# Editing a minibinder against a rosid WD40-repeat protein

The target is a WD40-repeat protein from rosids, or possibly one domain of it: MRRGRDVLTQKDGRDPSHSGLKWSTKGKVENLAWDPHSEHSFVASLKDGTVKSFDIRAADLSPSFTFHANDGEVSSISYNIHAPNLLAMGSADESVKLWDLSNNQPSWIARHLPNAGIVFSVSFSADCPFLLDVGGSEGKLKVWDTLSDTGVSRRYGSNRP

The starting design is a helical minibinder of 86 residues: DIEFVEKFLKSMSPEEKELFKKAVNIAGELGIDDPEEALEFFREVFKRQGITIDPEMEEFLEAMAEIYLKEAKKKKRKKRKKKKKR

A model of the two together, with the target as the first chain:
Amino acid sequence: MRRGRDVLTQKDGRDPSHSGLKWSTKGKVENLAWDPHSEHSFVASLKDGTVKSFDIRAADLSPSFTFHANDGEVSSISYNIHAPNLLAMGSADESVKLWDLSNNQPSWIARHLPNAGIVFSVSFSADCPFLLDVGGSEGKLKVWDTLSDTGVSRRYGSNRP
Amino acid sequence: DIEFVEKFLKSMSPEEKELFKKAVNIAGELGIDDPEEALEFFREVFKRQGITIDPEMEEFLEAMAEIYLKEAKKKKRKKRKKKKKR
Repeated sequence: MRRGRDVLTQKDGRDPSHSGLKWSTKGKVENLAWDPHSEHSFVASLKDGTVKSFDIRAADLSPSFTFHANDGEVSSISYNIHAPNLLAMGSADESVKLWDLSNNQPSWIARHLPNAGIVFSVSFSADCPFLLDVGGSEGKLKVWDTLSDTGVSRRYGSNRP
Repeated sequence: DIEFVEKFLKSMSPEEKELFKKAVNIAGELGIDDPEEALEFFREVFKRQGITIDPEMEEFLEAMAEIYLKEAKKKKRKKRKKKKKR
């Protein structure tokens, strides 16, 4: 995975550890994740903060959608395996954002500041589907209960009384 | 081996050819420039379309990952010209 790639992009090496969950290249792409609810679709985040979605069954080679998710690099992305179209992303601006990718029309749900420093990794918990694990430069794992966000709970909060 | 690749391409179904062409173009769009990452991407694309990857197909995908990398490096060099090479 990381055999020698970072030595070629020495221009910074400032963010040495992508937590290893996704594709990590010296090119444009920073992260790539396959949609757990659509086996033919994936998203990729690029260095400029752009996210592109592809469906490998589509007739043409254009992305299904493209959107500007962040003003800078998106450091990590994670699909929710239980909630369709819910995507989390981490940023060097210390925030975590949630996006609803439904209908190929990405809409922003939430922005959260977990106090983790620069966010290097986000991952939805396998055991508690709406808990998001956040790893950042401050060194301690932070956990965000995404159902505490009104936008998330409105969309996915069937477990609310 | 280019001869193997060309023969294998001719033996592929139209659906397999089209899928592979998509995968290569998407990898280029994404800037994938590591042969192991390209190979894994190609495998995932075929797997998710229900195509069994037998040993001959695996050899083809490996060969194409190396060819893709060489083409990606050539394209990058043309864009960069002589900017900061020196």

The site combines hydrophobic strand residues of the target, including Leu32, Trp34, Phe42 and Phe54, with neighboring loops that carry Val29, Glu39 and the stretch from Ile56 to Leu61. The binder meets it mainly with its second and third helices.

All structures and effects on binding here are a model's predictions, with no measurement behind them. Each candidate carries one edit and is compared with the template, the best design up to that point.

## The loop between the contacting helices

The first candidate has lysine in place of Asp33, in the binder's connecting loop, and its predicted affinity is essentially unchanged. The aspartate rests against the target's Lys26, whereas the new lysine only grazes it, in a shifted pose. Reversing a charge beside a lysine might seem costly, but this pairing apparently contributes little. The template keeps aspartate.

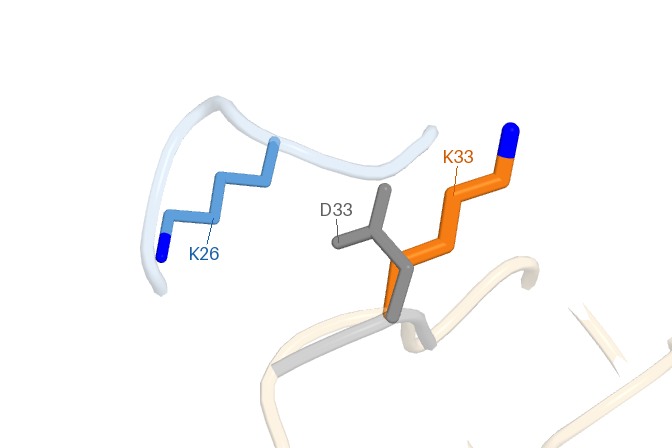
Lysine in place of Asp33 near target Lys26, with the old binder overlaid on the new pose, the old side chain gray, the new one orange and target residues blue. Throughout, dashed lines are the polar contacts of just the one model drawn; the description keeps to bonds found in a majority of the models.

## Facing the target's strands

With glutamate in place of Leu30, on the binder's second helix, predicted affinity decreases sharply. The leucine lies against the target's Val29, Phe42, Ala44 and Phe54, and its backbone hydrogen-bonds to that of Val29. The candidate has no reliable pose, so its contacts are unknown. A likely reason for the loss is that the charge must give up water to enter a nonpolar patch.

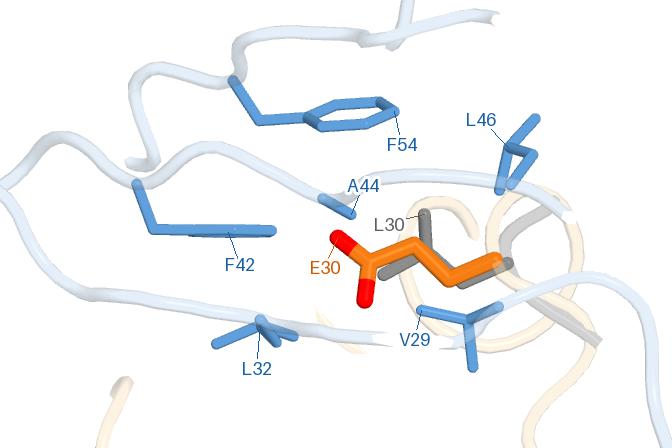
Glutamate in place of Leu30, overlaid on the template's pose, with target Val29, Phe42, Ala44 and Phe54.

Methionine in place of Phe41, on the third helix, makes a poorer predicted binder. The phenylalanine sits against the target's Leu32, Trp34 and Phe42, while the methionine candidate cannot be placed with confidence. Methionine is also hydrophobic, but its flexible chain may be a poor substitute for a broad, flat ring.

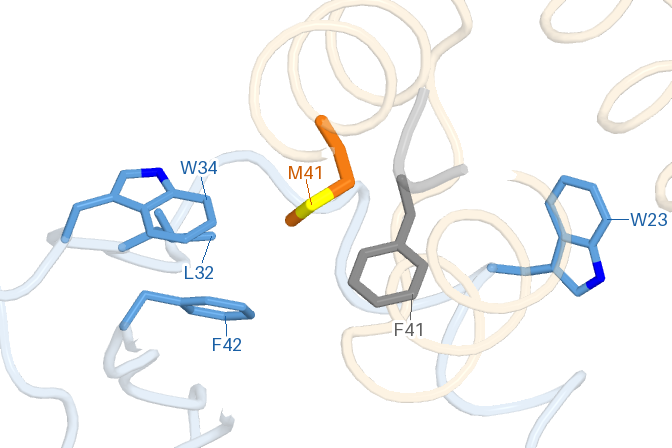
Methionine in place of Phe41, with target Trp23, Leu32, Trp34 and Phe42.

A candidate with glutamine in place of Leu30 scores far below the template. No dependable pose emerges to compare with the leucine's hydrophobic packing. Glutamine is neutral, so charge alone is unlikely to explain the glutamate result. The patch seems to reject polar groups more generally.

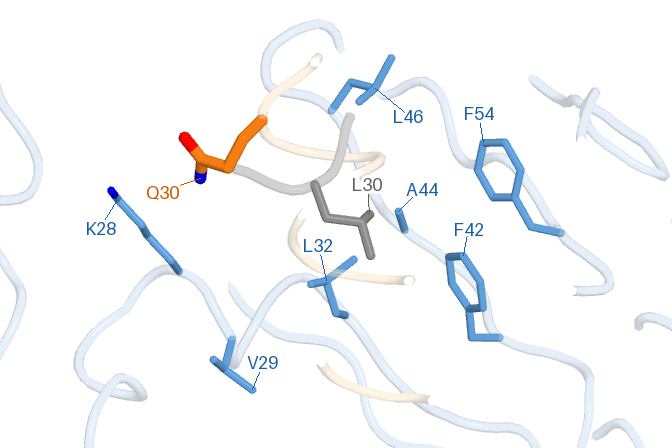
Glutamine in place of Leu30, with target residues including Val29, Phe42, Ala44 and Phe54.

Methionine in place of Leu30 is predicted to bind more weakly, though the loss is smaller than with glutamate or glutamine. Its pose is again uncertain. Staying nonpolar probably limits the damage, while leucine's branched shape may fit better in this template.

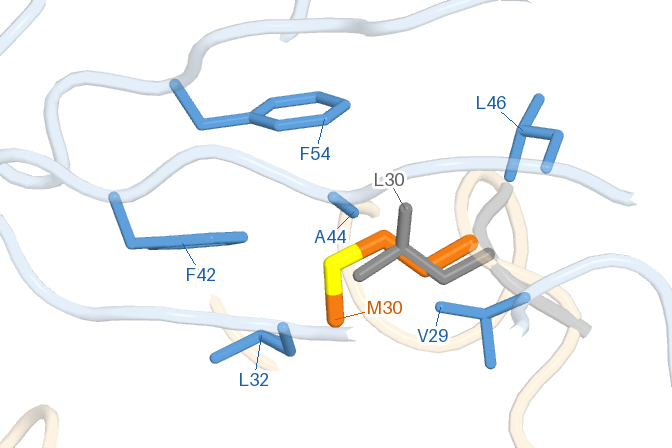
Methionine in place of Leu30, overlaid on the template's pose, with target Val29, Phe42, Ala44 and Phe54.

Valine in place of Phe41 is expected to reduce affinity. The model settles on no clear arrangement, but valine is plausibly too short to cover the target's Leu32, Trp34 and Phe42 as the ring does. Together with methionine, it suggests that this position needs size and shape as well as hydrophobicity. None of the edits so far is kept.

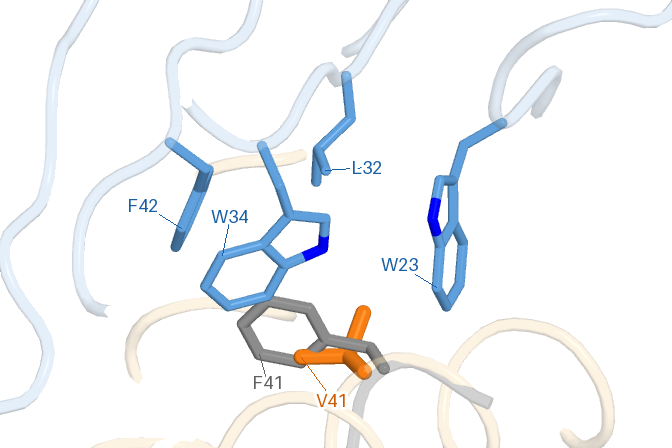
Valine in place of Phe41, overlaid on the template's pose, with target Trp23, Leu32, Trp34 and Phe42.

## Beside the target's Trp34 and Glu39

With histidine in place of Arg48, on the binder's third helix, predicted affinity increases greatly. The arginine lies against the target's Trp34 and Glu39 and hydrogen-bonds to the backbone of Glu39, while its own backbone bonds to His40. Histidine retains only the Trp34 contact and the bond to the Glu39 backbone.

The pose also shifts. Binder Ile32 now touches target Val29, and binder Glu37 touches target Gly27. Binder Glu29 trades its salt bridge with target Lys52 for a hydrogen bond from its own backbone. Binder Leu30 loses both its backbone bond to the target's Val29 and its contact with Phe42. These exchanges do not readily explain so large a gain, although a compact ring that can both pack and hydrogen-bond may seat the helix better. This candidate becomes the template.

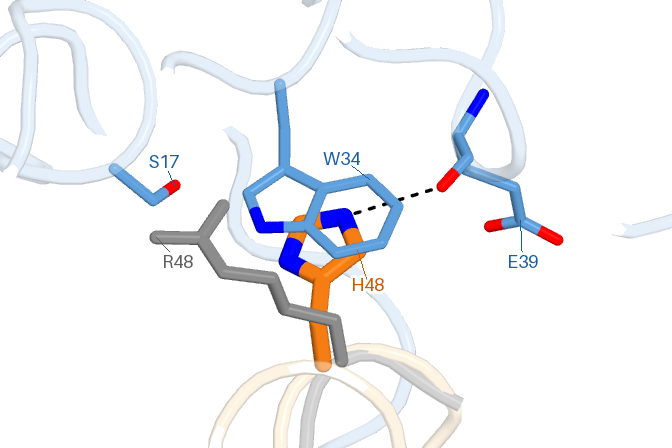
Histidine in place of Arg48, with the old binder overlaid on the new pose, beside target Ser17, Trp34 and Glu39.

Isoleucine in place of His48 gives a much poorer predicted binder, whose position on the target is unresolved. Its side chain cannot make the hydrogen bond to the target's Glu39 backbone that arginine and histidine share. Hydrophobic bulk beside Trp34 therefore seems insufficient, and histidine stays.

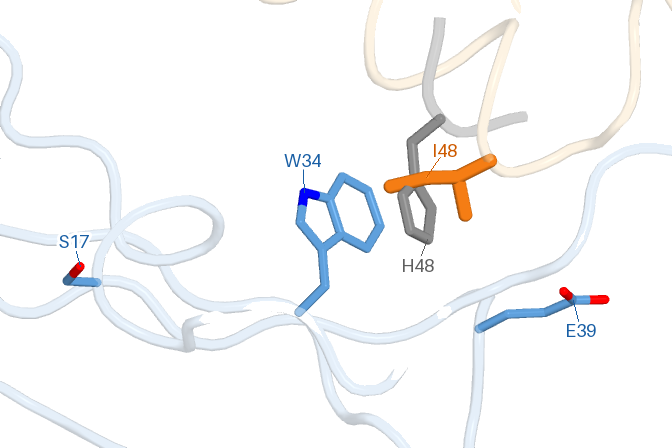
Isoleucine in place of His48, with target Ser17, Trp34 and Glu39.

## Along the second helix

Leucine in place of Lys22 scores below the template. The lysine touches the target's Leu61 and hydrogen-bonds to the backbone of Ile56. Leucine preserves the Leu61 contact but cannot form the bond, and a new contact between binder Ile26 and target Phe42 does not compensate. The target's loop probably needs a donor for its exposed carbonyl oxygen, so the edit is dropped.

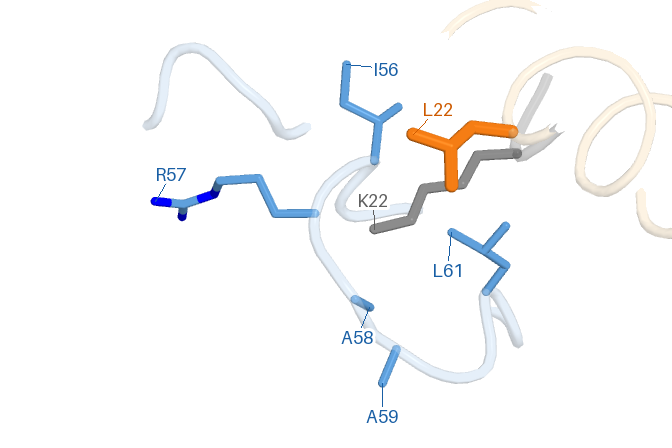
Leucine in place of Lys22, with target Ile56, Arg57, Ala58, Ala59 and Leu61.

Leucine in place of Ile26 scores about level with the template. In this pose the isoleucine touches the target's Phe54, whereas leucine also reaches Phe42, Ile56 and Leu61. Wider contact does not guarantee higher predicted affinity, and either side chain seems adequate for this hydrophobic surface. Isoleucine remains.

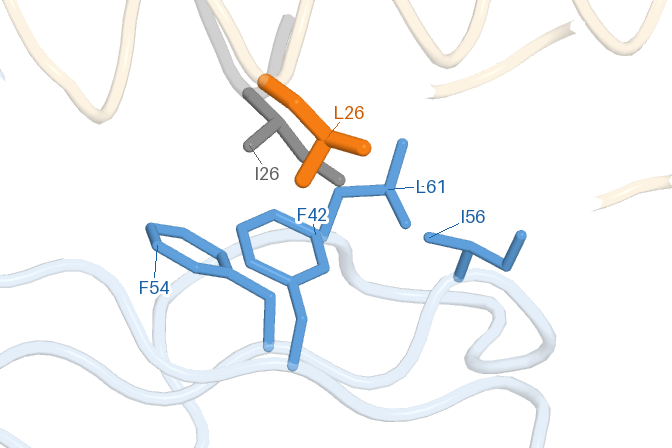
Leucine in place of Ile26, with target Phe42, Phe54, Ile56 and Leu61.

Methionine in place of Leu30, now on the His48 template, leaves predicted affinity about the same. Leucine here touches the target's Val29 and Phe54, and methionine only Phe54. Binder Ile26 picks up target Phe42, while binder Glu29 loses its bond to target Lys52. The same edit was unfavorable earlier, perhaps because the starting pose relied more on Leu30. An edit's effect can thus depend on its background. Leucine is retained.

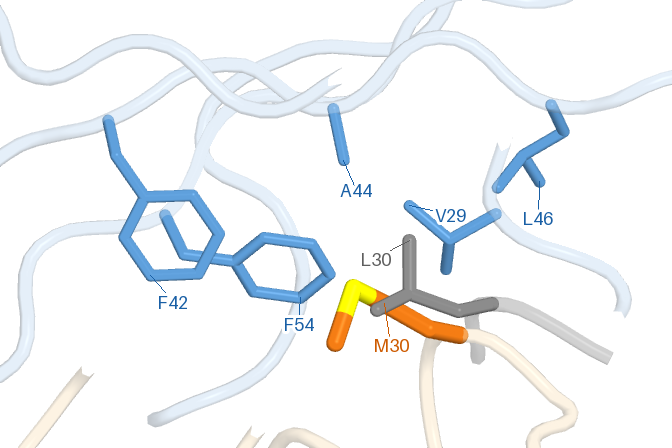
Methionine in place of Leu30, with target Val29, Phe42, Ala44, Leu46 and Phe54.

The candidate with arginine in place of Lys22 is predicted to bind more tightly. Arginine keeps the lysine's bond to the target's Ile56 backbone and its contact with Leu61, adds a bond to the Ala58 backbone, and lies along Ile56 and Arg57. Elsewhere, binder Ile26 gains target Phe42, and binder Phe41 loses target Trp23. The broad guanidinium group can donate hydrogen bonds in several directions, which probably explains why arginine outdoes lysine where leucine falls short. This candidate is the new template.

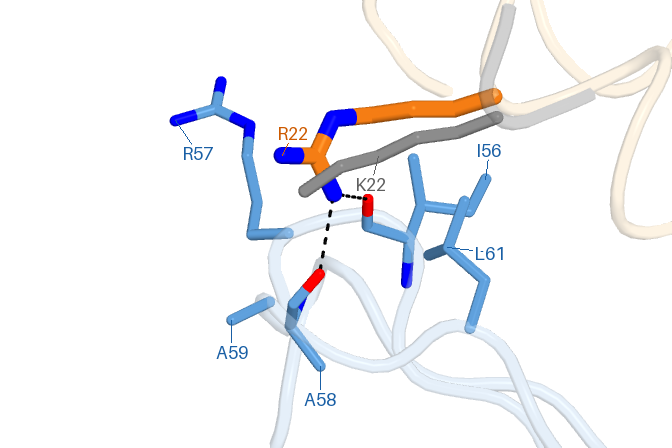
Arginine in place of Lys22, with target Ile56, Arg57, Ala58, Ala59 and Leu61.

Aspartate in place of Glu18 makes no appreciable difference to predicted affinity. Neither side chain holds a consistent contact with the target. The pose moves, letting binder Arg22 bond to the backbone of target Arg57 and binder Gln49 bond to the same residue, but this brings no evident benefit. The template is unchanged.

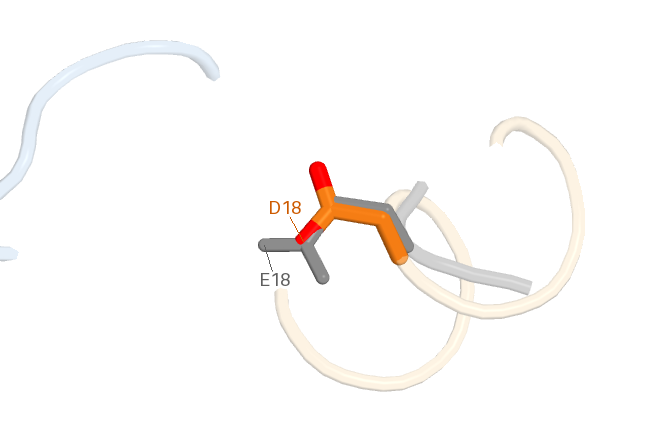
Aspartate in place of Glu18, with no target residue near enough to be drawn.

## The middle of the third helix

Proline in place of Glu44 is expected to reduce affinity. The glutamate rests on the target's Leu21 and Trp34 and hydrogen-bonds to Trp34, while proline keeps only the Leu21 contact. Binder Glu29 also loses its bond to target Lys52. New contacts from binder Arg22, Leu30 and Gly31, to target Arg57, Ala44 and Lys28 respectively, do not offset this. Proline tends to distort helices, so the cost could come from strain, from losing Trp34, or from both. Glutamate stays.

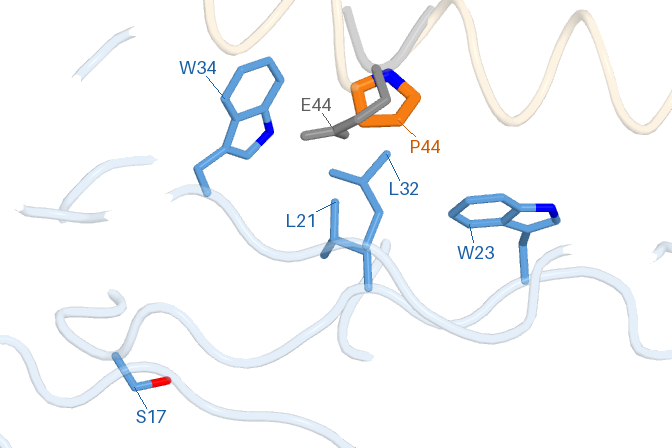
Proline in place of Glu44, with target Ser17, Leu21, Trp23, Leu32 and Trp34.

## At the edge of the target's Phe54

Asparagine in place of Glu29, on the binder's second helix, is a comparable predicted binder. Both residues touch the target's Phe54. The bond from the binder's backbone to target Lys52 gives way to a contact with Pro63 and a hydrogen bond to the backbone of Leu61. The exchange appears even, suggesting that a negative charge is dispensable here. The edit is not carried forward.

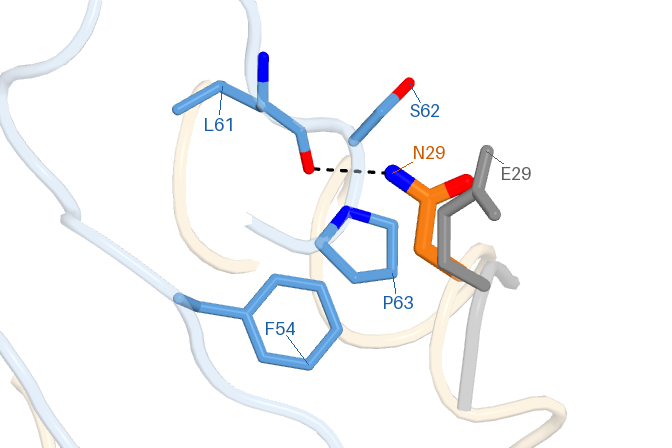
Asparagine in place of Glu29, with target Phe54, Leu61, Ser62 and Pro63.

## The resulting interface

The best design overall has histidine in place of Arg48 and arginine in place of Lys22: DIEFVEKFLKSMSPEEKELFKRAVNIAGELGIDDPEEALEFFREVFKHQGITIDPEMEEFLEAMAEIYLKEAKKKKRKKRKKKKKR

It is a far better predicted binder than the starting design, and its interface is modelled with confidence.

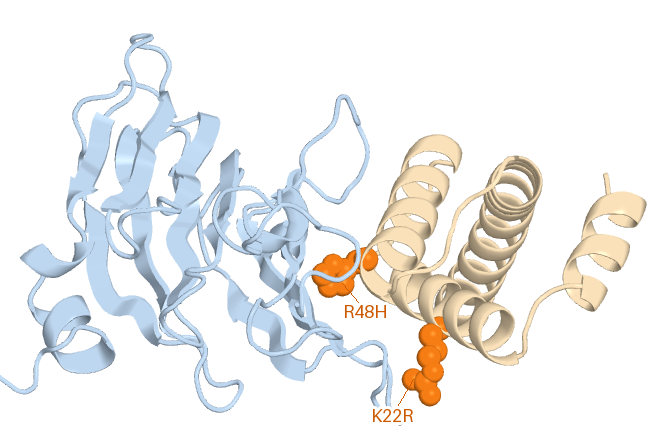
The whole final complex, with the target pale blue, the binder pale orange and the changed side chains, Arg22 and His48, as orange spheres.

## What this target wants from a binder

The predictions favor a hydrophobic center flanked by side chains that hydrogen-bond to the backbone of the target's loops. In the center, binder position 41 prefers phenylalanine against the target's Leu32 and Phe42. Positions 26 and 30 cover the target's Phe54, with isoleucine or leucine suiting the former and leucine the safest choice for the latter.

On one flank, the predictions favor histidine at binder position 48, against the target's Trp34 and bonded to the Glu39 backbone, with Glu44 also engaging Trp34. On the other, they favor arginine at position 22, reaching the backbone of the target's Ile56 and Ala58. Binder positions 18, 29 and 33 each tolerate the one alternative tried.

The predicted choices to avoid are polar or charged side chains at binder position 30, smaller nonaromatic ones at 41, purely aliphatic ones at 22 and 48, and proline at 44.